# Exploring a minibinder interface on a sporulation protein

The starting design is a helical minibinder of 83 residues that lays its second helix across the target, with support from its third. The target is a Stage 0 sporulation protein A homolog from Eubacteriales, possibly a single domain of it.

Target sequence: MALIIITDDEPMNLRMTEFLLCKNGYDNIIKARSGEECLSFAPEADLILMDVMMPSMDGLQTFHRLRETGLDTPVVFLTSSEDEETLTEIEATGSDMVSKPFSPEELIASVRKALGEE

Starting design: SDNDPNLLTPEQAEIIERLLLVSNMTAAQRRRLAYLEAMFEFARHVRDRGLAKTPEERREFLRFVRRLDRMLRALKAEVDRQQ

Computed backbone of the complex, before any changes:
């Protein structure tokens, strides 16, 4: 069973994403409310779903910290922003992204791809 | 109509049902509708199972439902202008 971290500073977003994942058979989930929490759980994770816009340490900063620690854990960014600078930075990571609002099918397809379950 | 403290109303369901029948939505609009349909399903799950138990959790849930309502009405307005 794949262990997935979902990272978002709003608790209801975490509950919502967990609901969608559980409905689709992904029920081994850690909810992180910050980049710092995400990093603390990351060594055990098979996949990280990372909201981009978070206070203090945003998703891109969290990603770079993750890679600096030597972890290659797959990351899928969840973004509500389409500003050019942010999109360029996400592309530079080589990670996938899912734009909000997304359909459940889009989210699950990205999860399956990141886990190599196509 | 009777407003639930969580603001989940029959009108919202009626709007979604009508939008599901619209034939000229853009792909982006269809993604937004699919998102909203899933989110209202989640919201009903939270309500029906009593999952927002503390006053803080209930306030967070109310805020979430209000955001969904605004998004739904914005989508409806956008689609109505295309009809």
């Amino acid at each position: 069973m794949a262990l997935i971290i979902i990272t978002d500073d709003e608790p209801m977003n975490l509950r919502m994403t967990e609901f969608l994942l559980c409905k689709n058979g992904y029920d081994n989930i850690i909810k992180a409310r910050s980049g710092e929490e995400c990093l603390s759980f990351a060594p055990e994770a098979d996949l990280i779903l990372m909201d981009v816009m978070m206070p203090s340490m945003d998703g891109l900063q969290t990603f770079h910290r993750l890679r600096e620690t030597g972890l290659d854990t797959p990351v899928v960014f969840l973004t509500s922003s389409e500003d050019e600078e942010t999109l360029t930075e996400i592309e530079a990571t080589g990670s996938d992204m899912v734009s909000k609002p997304f359909s459940p099918e889009e989210l699950i397809a990205s999860v399956r791809k990141a886990l190599g379950e196509e | 109509s009777d407003n639930d403290p969580n603001l989940l109303t029959p009108e919202q369901a009626e709007i979604i049902e009508r939008l599901l029948l619209v034939s000229n939505m853009t792909a982006a609009q269809r993604r937004r509708l699919a998102y909203l349909e899933a989110m209202f399903e989640f919201a009903r799950h939270v309500r029906d199972r009593g999952l927002a138990k503390t006053p803080e959790e209930r306030r967070e849930f109310l805020r979430f439902v209000r955001r969904l309502d605004r998004m739904l009405r914005a989508l409806k307005a956008e689609v109505d202008r295309q009809q």

In the middle of the interface, binder F42 sits against a helical patch formed by target M12, R15, M16 and F19. Binder M39, H45, F61 and F64 also reach this patch, and binder E41 forms a salt bridge with target K23. Farther along, binder Y35 and A34 meet the target's P101–S103 loop, while binder R31 pairs with target E106.

Every structure and binding change described here is a computational prediction, not an observation. Each trial alters the parent, meaning the best design so far.

## Trial 1: A34W

Binder A34, on helix 2, rests against target S103. What happens when it becomes a bulky tryptophan?

Prediction: Binding is essentially unchanged, and the parent stays. W34 still contacts only S103, which suggests that there is room here but little for a ring to grip.

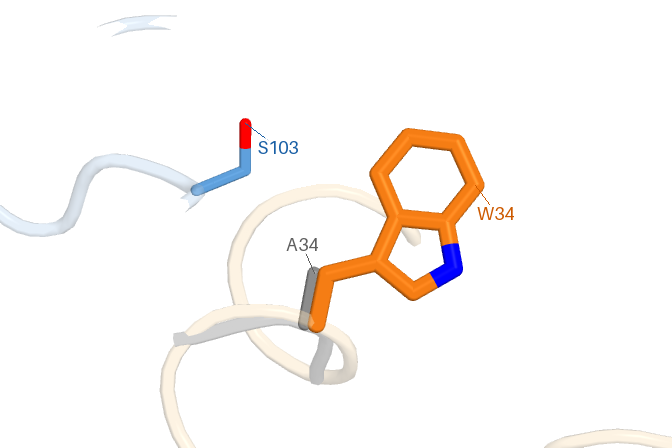
A34W beside target S103, with the old side chain in gray, the new one in orange and target residues in blue. Throughout, dashed lines are the polar contacts of just the one model drawn; the text follows the consensus of the predictions, so the two can differ.

## Trial 2: R44Y

Binder R44, also on helix 2, makes no consistent contact with the target. Does a tyrosine here matter?

Prediction: The substitution is computed to be favorable and joins the parent. Y44 has no lasting target contact either, so the contacts do not explain the gain.

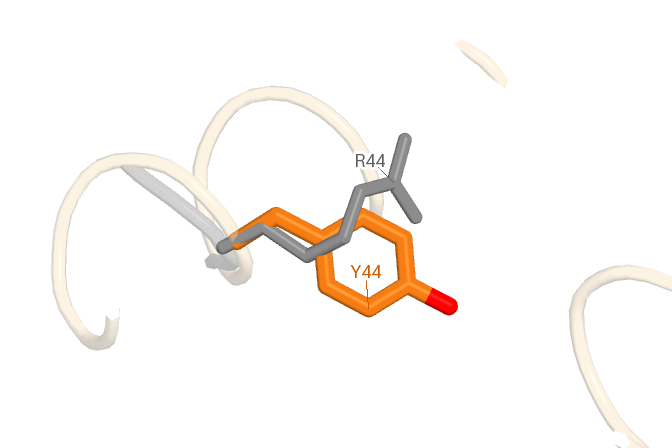
R44Y, with no target residue near enough to draw.

## Trial 3: E60Q and L62R

On helix 3, binder E60 grazes target P11 and M12, while L62 has no regular partner on the target. How do glutamine at 60 and arginine at 62 fare together?

Prediction: The pair gives a predicted gain and is carried forward. Q60 settles against target P11, R62 stays off the interface, and binder M39 loses touch with target L20. A neutral amide may suit this nonpolar edge better than a carboxylate, but neither substitution is tested alone.

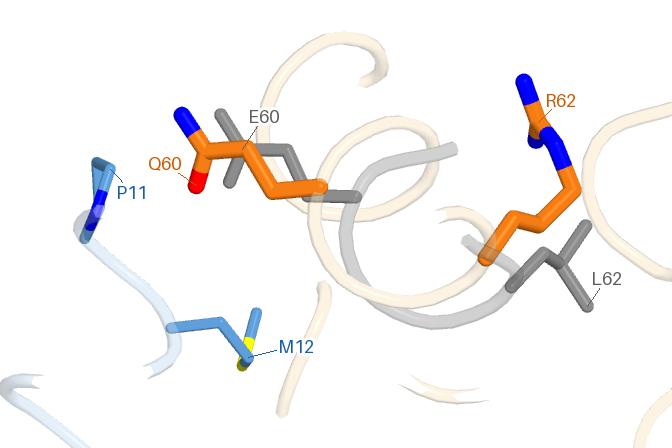
E60Q and L62R, shown with target P11 and M12.

## Trial 4: Q12H

Binder Q12 lies on helix 1 and does not engage the target. What does histidine do there?

Prediction: There is no appreciable change, so Q12 remains. The histidine likewise finds nothing on the target to hold.

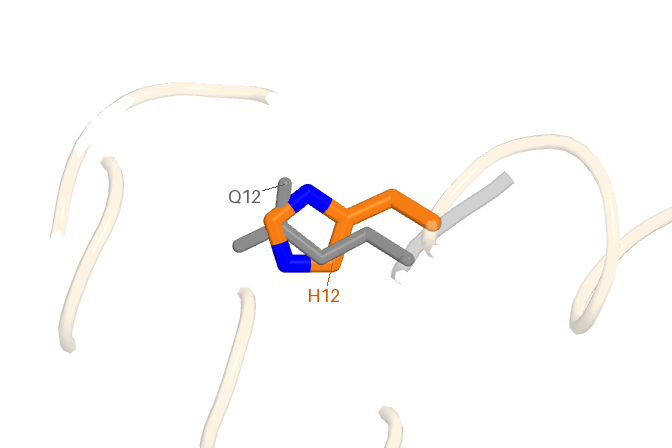
Q12H, with no target residue within drawing range.

## Trial 5: F42W

Binder F42, on helix 2, nestles among target M12, R15, M16 and F19. How does this patch receive the larger ring system of tryptophan?

Prediction: The result is a large predicted loss, and the parent keeps F42. The variant cannot be placed reliably on the target, so its contacts are unknown. Plausibly, phenylalanine fits the site closely and the wider indole does not.

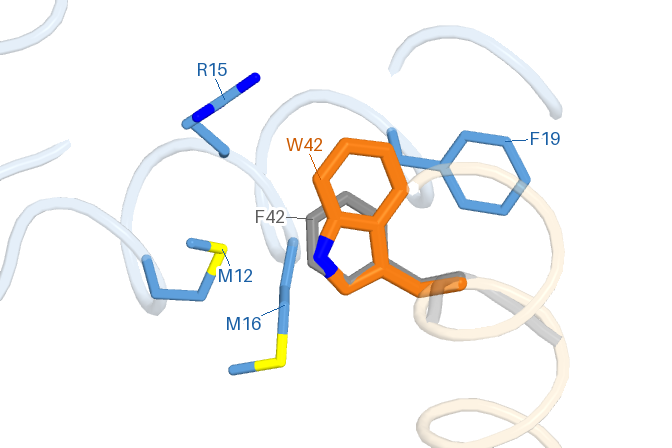
F42W among target M12, R15, M16 and F19.

## Trial 6: R31Y

Binder R31, on helix 2, lies against target E106 and forms a salt bridge with it. What follows from exchanging it for tyrosine?

Prediction: This is computed to be strongly unfavorable and is dropped. Y31 touches target P101, F102, S103 and E106, with hydrogen bonds to E106 and the backbone of P101 and S103. However, the E106 salt bridge is gone, and binder R32, A34 and Q60 lose their contacts with target P101, S103 and P11, respectively. The new hydrogen bonds apparently cannot repay the lost charge and disturbed packing.

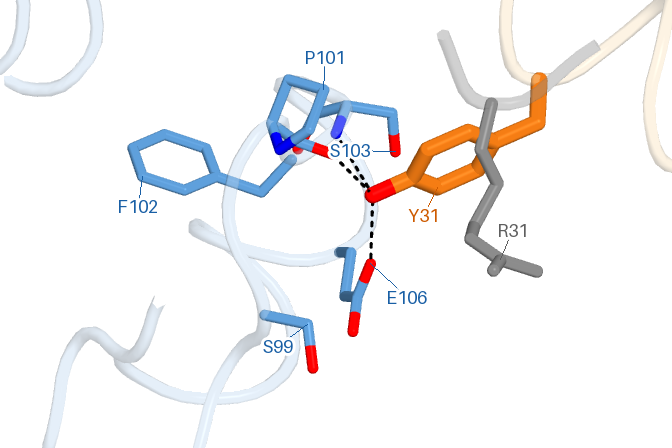
R31Y with target S99, P101, F102, S103 and E106.

## Trial 7: E41D

On helix 2, binder E41 leans on target F19 and pairs with the charge of target K23. Does shortening it to aspartate make a difference?

Prediction: Computed binding holds level, and the parent is retained. D41 preserves the F19 contact and the salt bridge, so either acid seems long enough.

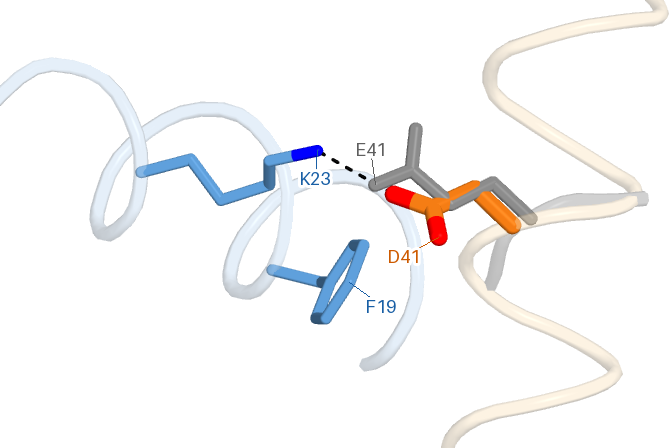
E41D next to target F19 and K23.

## Trial 8: E57D and Q60R

On helix 3, binder E57 brushes target M12 and R15, and Q60 rests on target P11. What comes of aspartate at 57 with arginine at 60?

Prediction: A large predicted loss rules out the pair. D57 has no stable target contact, and R60 only skims target E10, P11 and M12. Looser packing at P11 may contribute, as may drawing an acid back from target R15, but the effects cannot be separated.

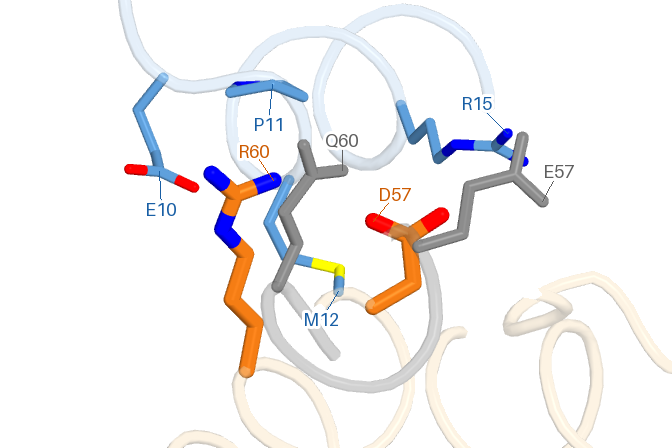
Q60R and E57D with target E10, P11, M12 and R15.

## Trial 9: R31K and A43M

Binder R31 offers target E106 both packing and a positive charge, while A43, on the same helix, is off the interface. How do lysine at 31 and methionine at 43 compare?

Prediction: The combination is computed to be unfavorable and is set aside. K31 keeps the salt bridge without the packing, M43 finds no target partner, and binder F64 loses a contact with target M16. Arginine's long, flat-ended shape may matter alongside its charge, though A43M could share the blame.

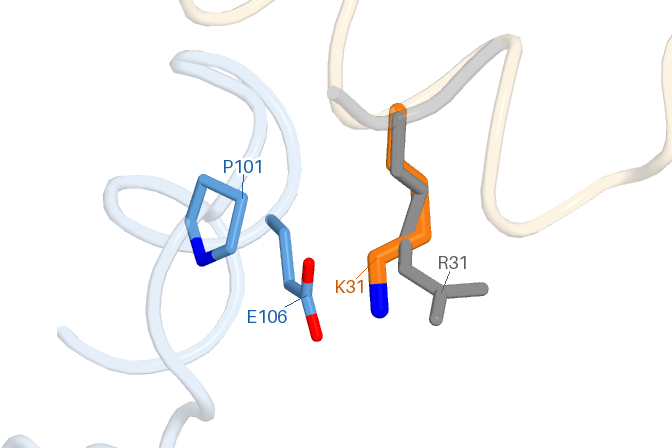
R31K near target P101 and E106.

## Trial 10: L51P

In the parent, binder loop residue L51 makes a backbone hydrogen bond to target R15. What is the effect of proline here?

Prediction: It brings a large predicted loss, so L51 stays. The hydrogen bond disappears, and binder R32, A34 and Q60 lose contacts even as M39, E41 and V46 gain some. Proline lacks an amide hydrogen and restricts the backbone, so it may reshape the loop and shift how the binder sits.

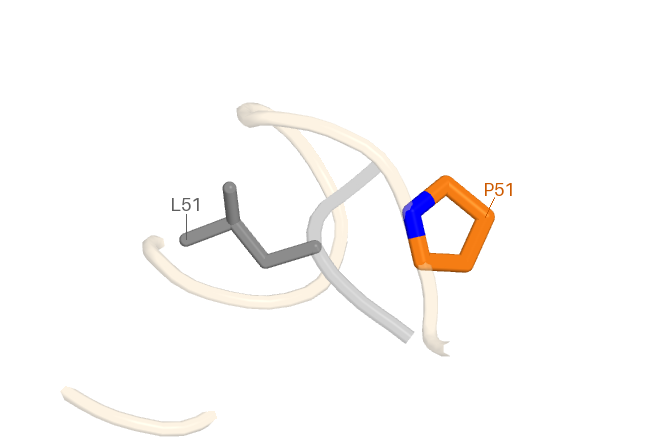
L51P, with the old binder overlaid on the new pose and no target residue close enough to show.

## Trial 11: F64L

From helix 3, binder F64 contacts target M12 and M16. How does the smaller, nonaromatic leucine perform?

Prediction: Leucine is computed to be unfavorable and is not kept. L64 reaches M12 but no longer M16. Methionines often pack well against aromatic rings, and phenylalanine probably spans this pair better.

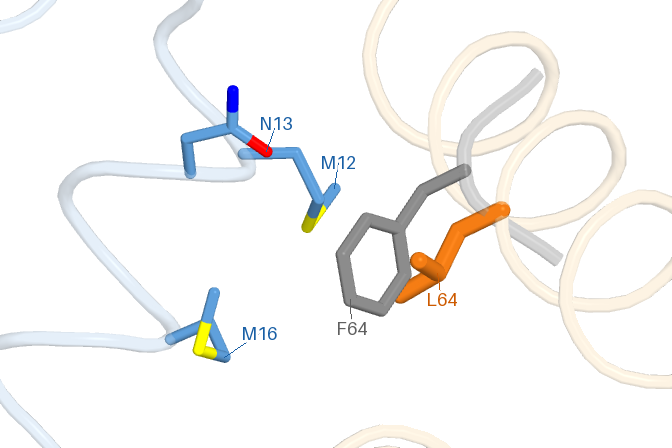
F64L with target M12, N13 and M16.

## Trial 12: L36A

Binder L36 sits on helix 2 without a persistent target contact. What happens when it is trimmed to alanine?

Prediction: The trim yields a predicted gain, making this the new parent. A36 does not engage the target itself, but binder Y35 now reaches target M16 and binder A38 reaches target L20, while binder F61 leaves target M12. Removing bulk may let helix 2 settle more snugly.

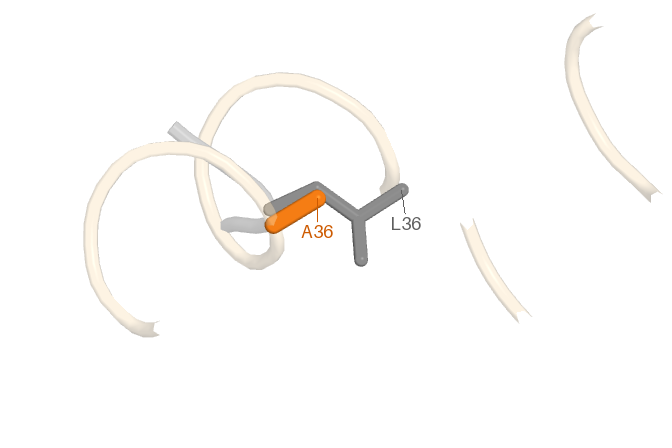
L36A, with no target residue close enough to appear.

## Trial 13: A34F and Q60I

Binder A34 touches target S103, and binder Q60 now lies against target P11 and M12. What if they become the hydrophobic phenylalanine and isoleucine?

Prediction: Together they produce a predicted loss, leaving the parent in place. F34 still meets S103, whereas I60 keeps M12 and gives up P11. Since position 34 tolerates tryptophan in an earlier parent, Q60I is the likelier cause, though it is not isolated.

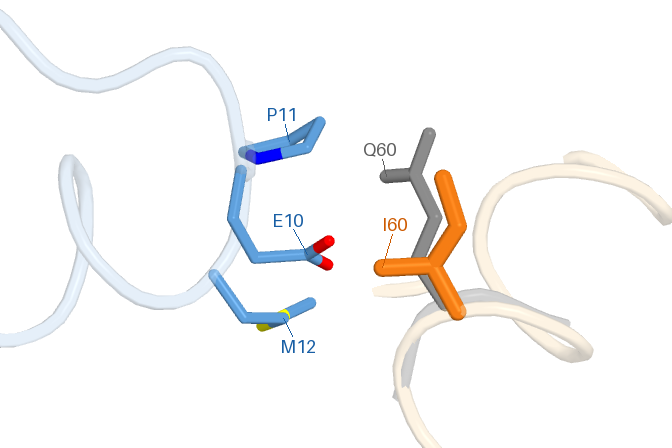
Q60I alongside target E10, P11 and M12.

## Trial 14: Y35M

Binder Y35, on helix 2, spans target M16 and the target loop residues P101 and F102. How does a flexible methionine do in its place?

Prediction: The swap is computed to be unfavorable, and Y35 is retained. M35 holds the loop but misses M16, and binder A38 parts from target L20. The broad, rigid ring may seat this stretch of helix better.

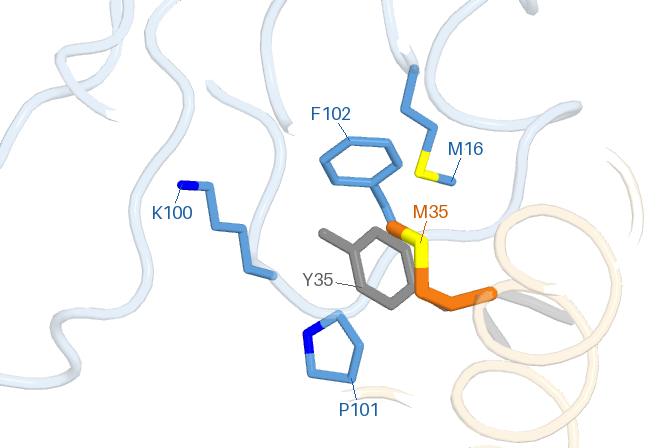
Y35M with target M16, K100, P101 and F102.

## Trial 15: Q60I and R67H

On helix 3, binder Q60 contacts target P11 and M12, and R67 just reaches target N13. What results from isoleucine at 60 plus histidine at 67?

Prediction: The predicted loss is large, and neither is adopted. I60 again lacks P11, H67 has no regular target contact, and binder Y35 and A38 lose target M16 and L20, respectively. A new salt bridge from binder E57 to target R15 evidently does not compensate. Either substitution could contribute.

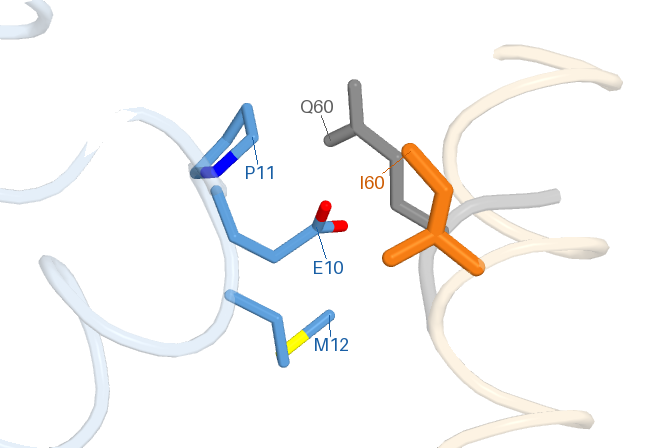
Q60I shown with target E10, P11 and M12.

## Trial 16: M39L and E41D

On helix 2, binder M39 touches target M16, while E41 lies against target F19 and K23, forming a salt bridge with the latter. What do leucine at 39 and aspartate at 41 change?

Prediction: Binding comes out about even, and the parent stands. L39 keeps M16, and D41 keeps F19 and the salt bridge, although packing against K23 and some contacts elsewhere lapse. These conservative replacements seem to preserve the chemistry that matters.

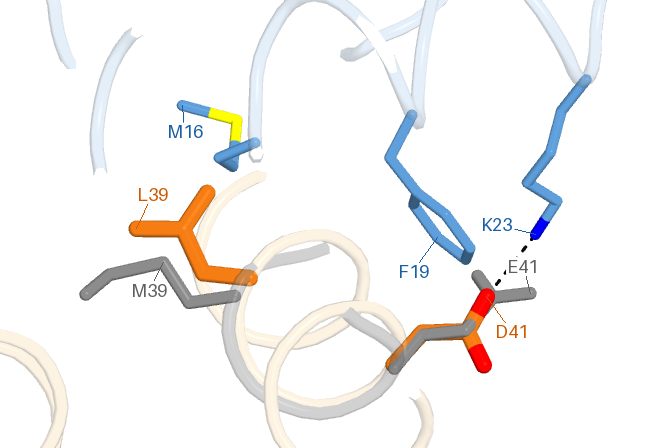
E41D and M39L with target M16, F19 and K23.

## Trial 17: A34E

Binder A34 presents a methyl group to target S103. How does a negatively charged glutamate fare?

Prediction: The effect is neutral, so alanine remains. E34 touches S103 without forming a salt bridge, consistent with a position that accepts quite different side chains.

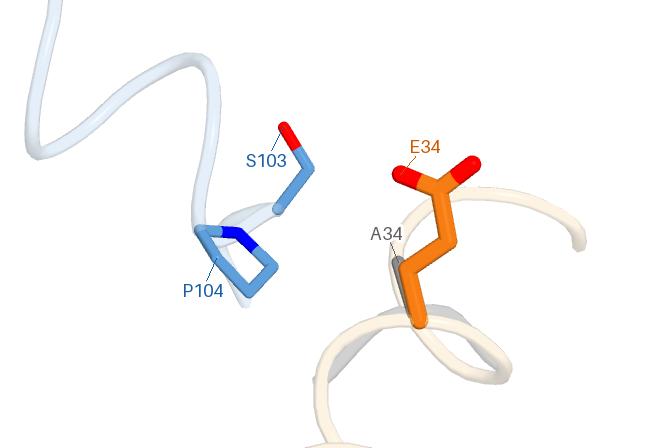
A34E beside target S103 and P104.

## Trial 18: R31H

In the current parent, binder R31 rests against target E106. What happens with histidine instead?

Prediction: Histidine is computed to be highly unfavorable and is discarded. H31 makes only glancing contact with target S103 and E106, and binder Y35, A38 and Q60 also shed contacts. Shorter and mostly uncharged, it probably cannot match arginine's reach toward the acidic E106.

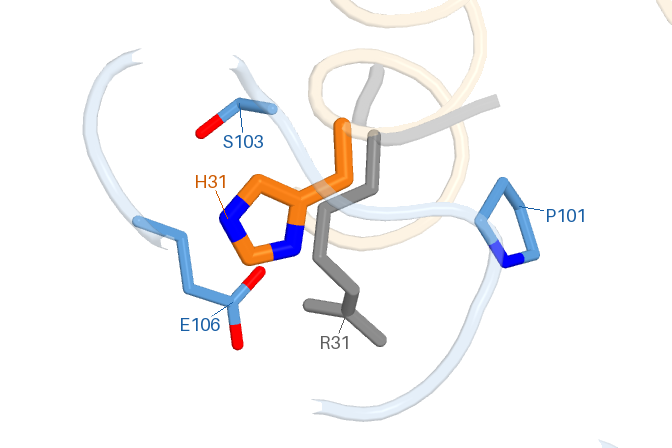
R31H near target P101, S103 and E106.

## Trial 19: Y35M and H45W

Binder Y35 contacts target M16, P101 and F102, and H45, farther along helix 2, meets target F19. How does methionine at 35 combine with tryptophan at 45?

Prediction: The pair shows a predicted loss and is not carried forward. M35 and W45 keep their predecessors' partners, including M16 this time, but binder A38 loses target L20 and binder Q60 loses target M12. Y35M alone also gives a predicted loss, so the missing tyrosine ring is a more consistent explanation than the M16 contact.

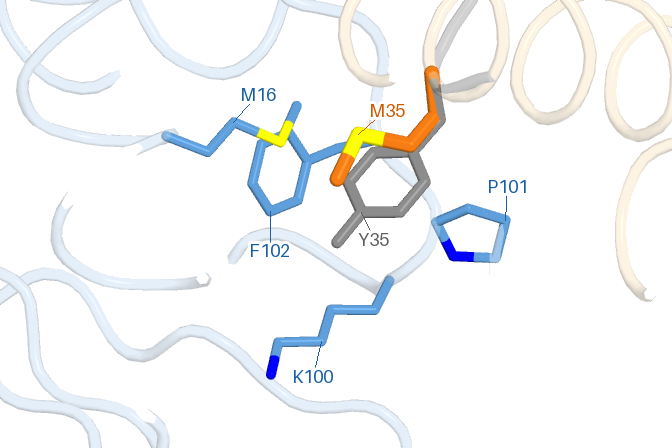
Y35M alongside target M16, K100, P101 and F102.

## The final design: L36A, R44Y, E60Q and L62R

The best design is the one from trial 12, which shows a large predicted gain over the start and a confidently modelled interface.

Final design: SDNDPNLLTPEQAEIIERLLLVSNMTAAQRRRLAYAEAMFEFAYHVRDRGLAKTPEERRQFRRFVRRLDRMLRALKAEVDRQQ

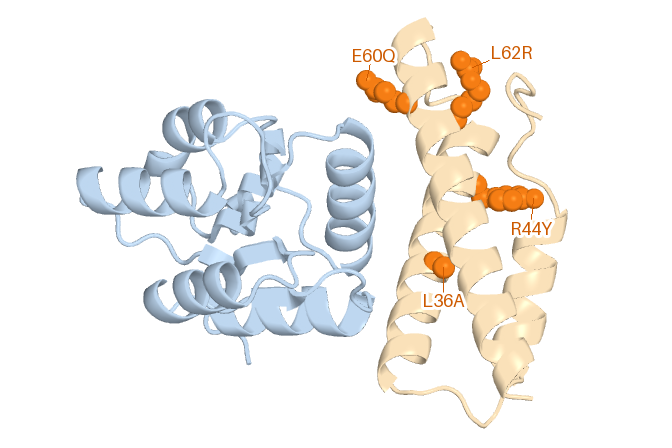
The whole final complex, with the target in pale blue, the binder in pale orange and side chains that differ from the start as orange spheres.

## What this target wants from a binder

The predictions favor well-fitted aromatic side chains over the target's nonpolar surface. Binder F42 occupies the patch of target M12, R15, M16 and F19, binder F64 spans the two methionines, and binder Y35 links target M16 to the loop at P101 and F102. Tryptophan at 42, leucine at 64 and methionine at 35 are each computed to be unfavorable.

Around that core, the predictions favor arginine at binder position 31, facing target E106, and strongly disfavor tyrosine or histidine there. Either acid serves at binder 41, opposite target K23. The binder loop does better with L51 and its backbone hydrogen bond to target R15 than with proline. Glutamine appears preferable at binder 60, against target P11, although all the evidence comes from paired substitutions.

Binder position 34 accepts tryptophan or glutamate without predicted benefit. By contrast, the predictions favor alanine at 36 and tyrosine at 44, so positions on the binding helix that do not grip the target also deserve attention.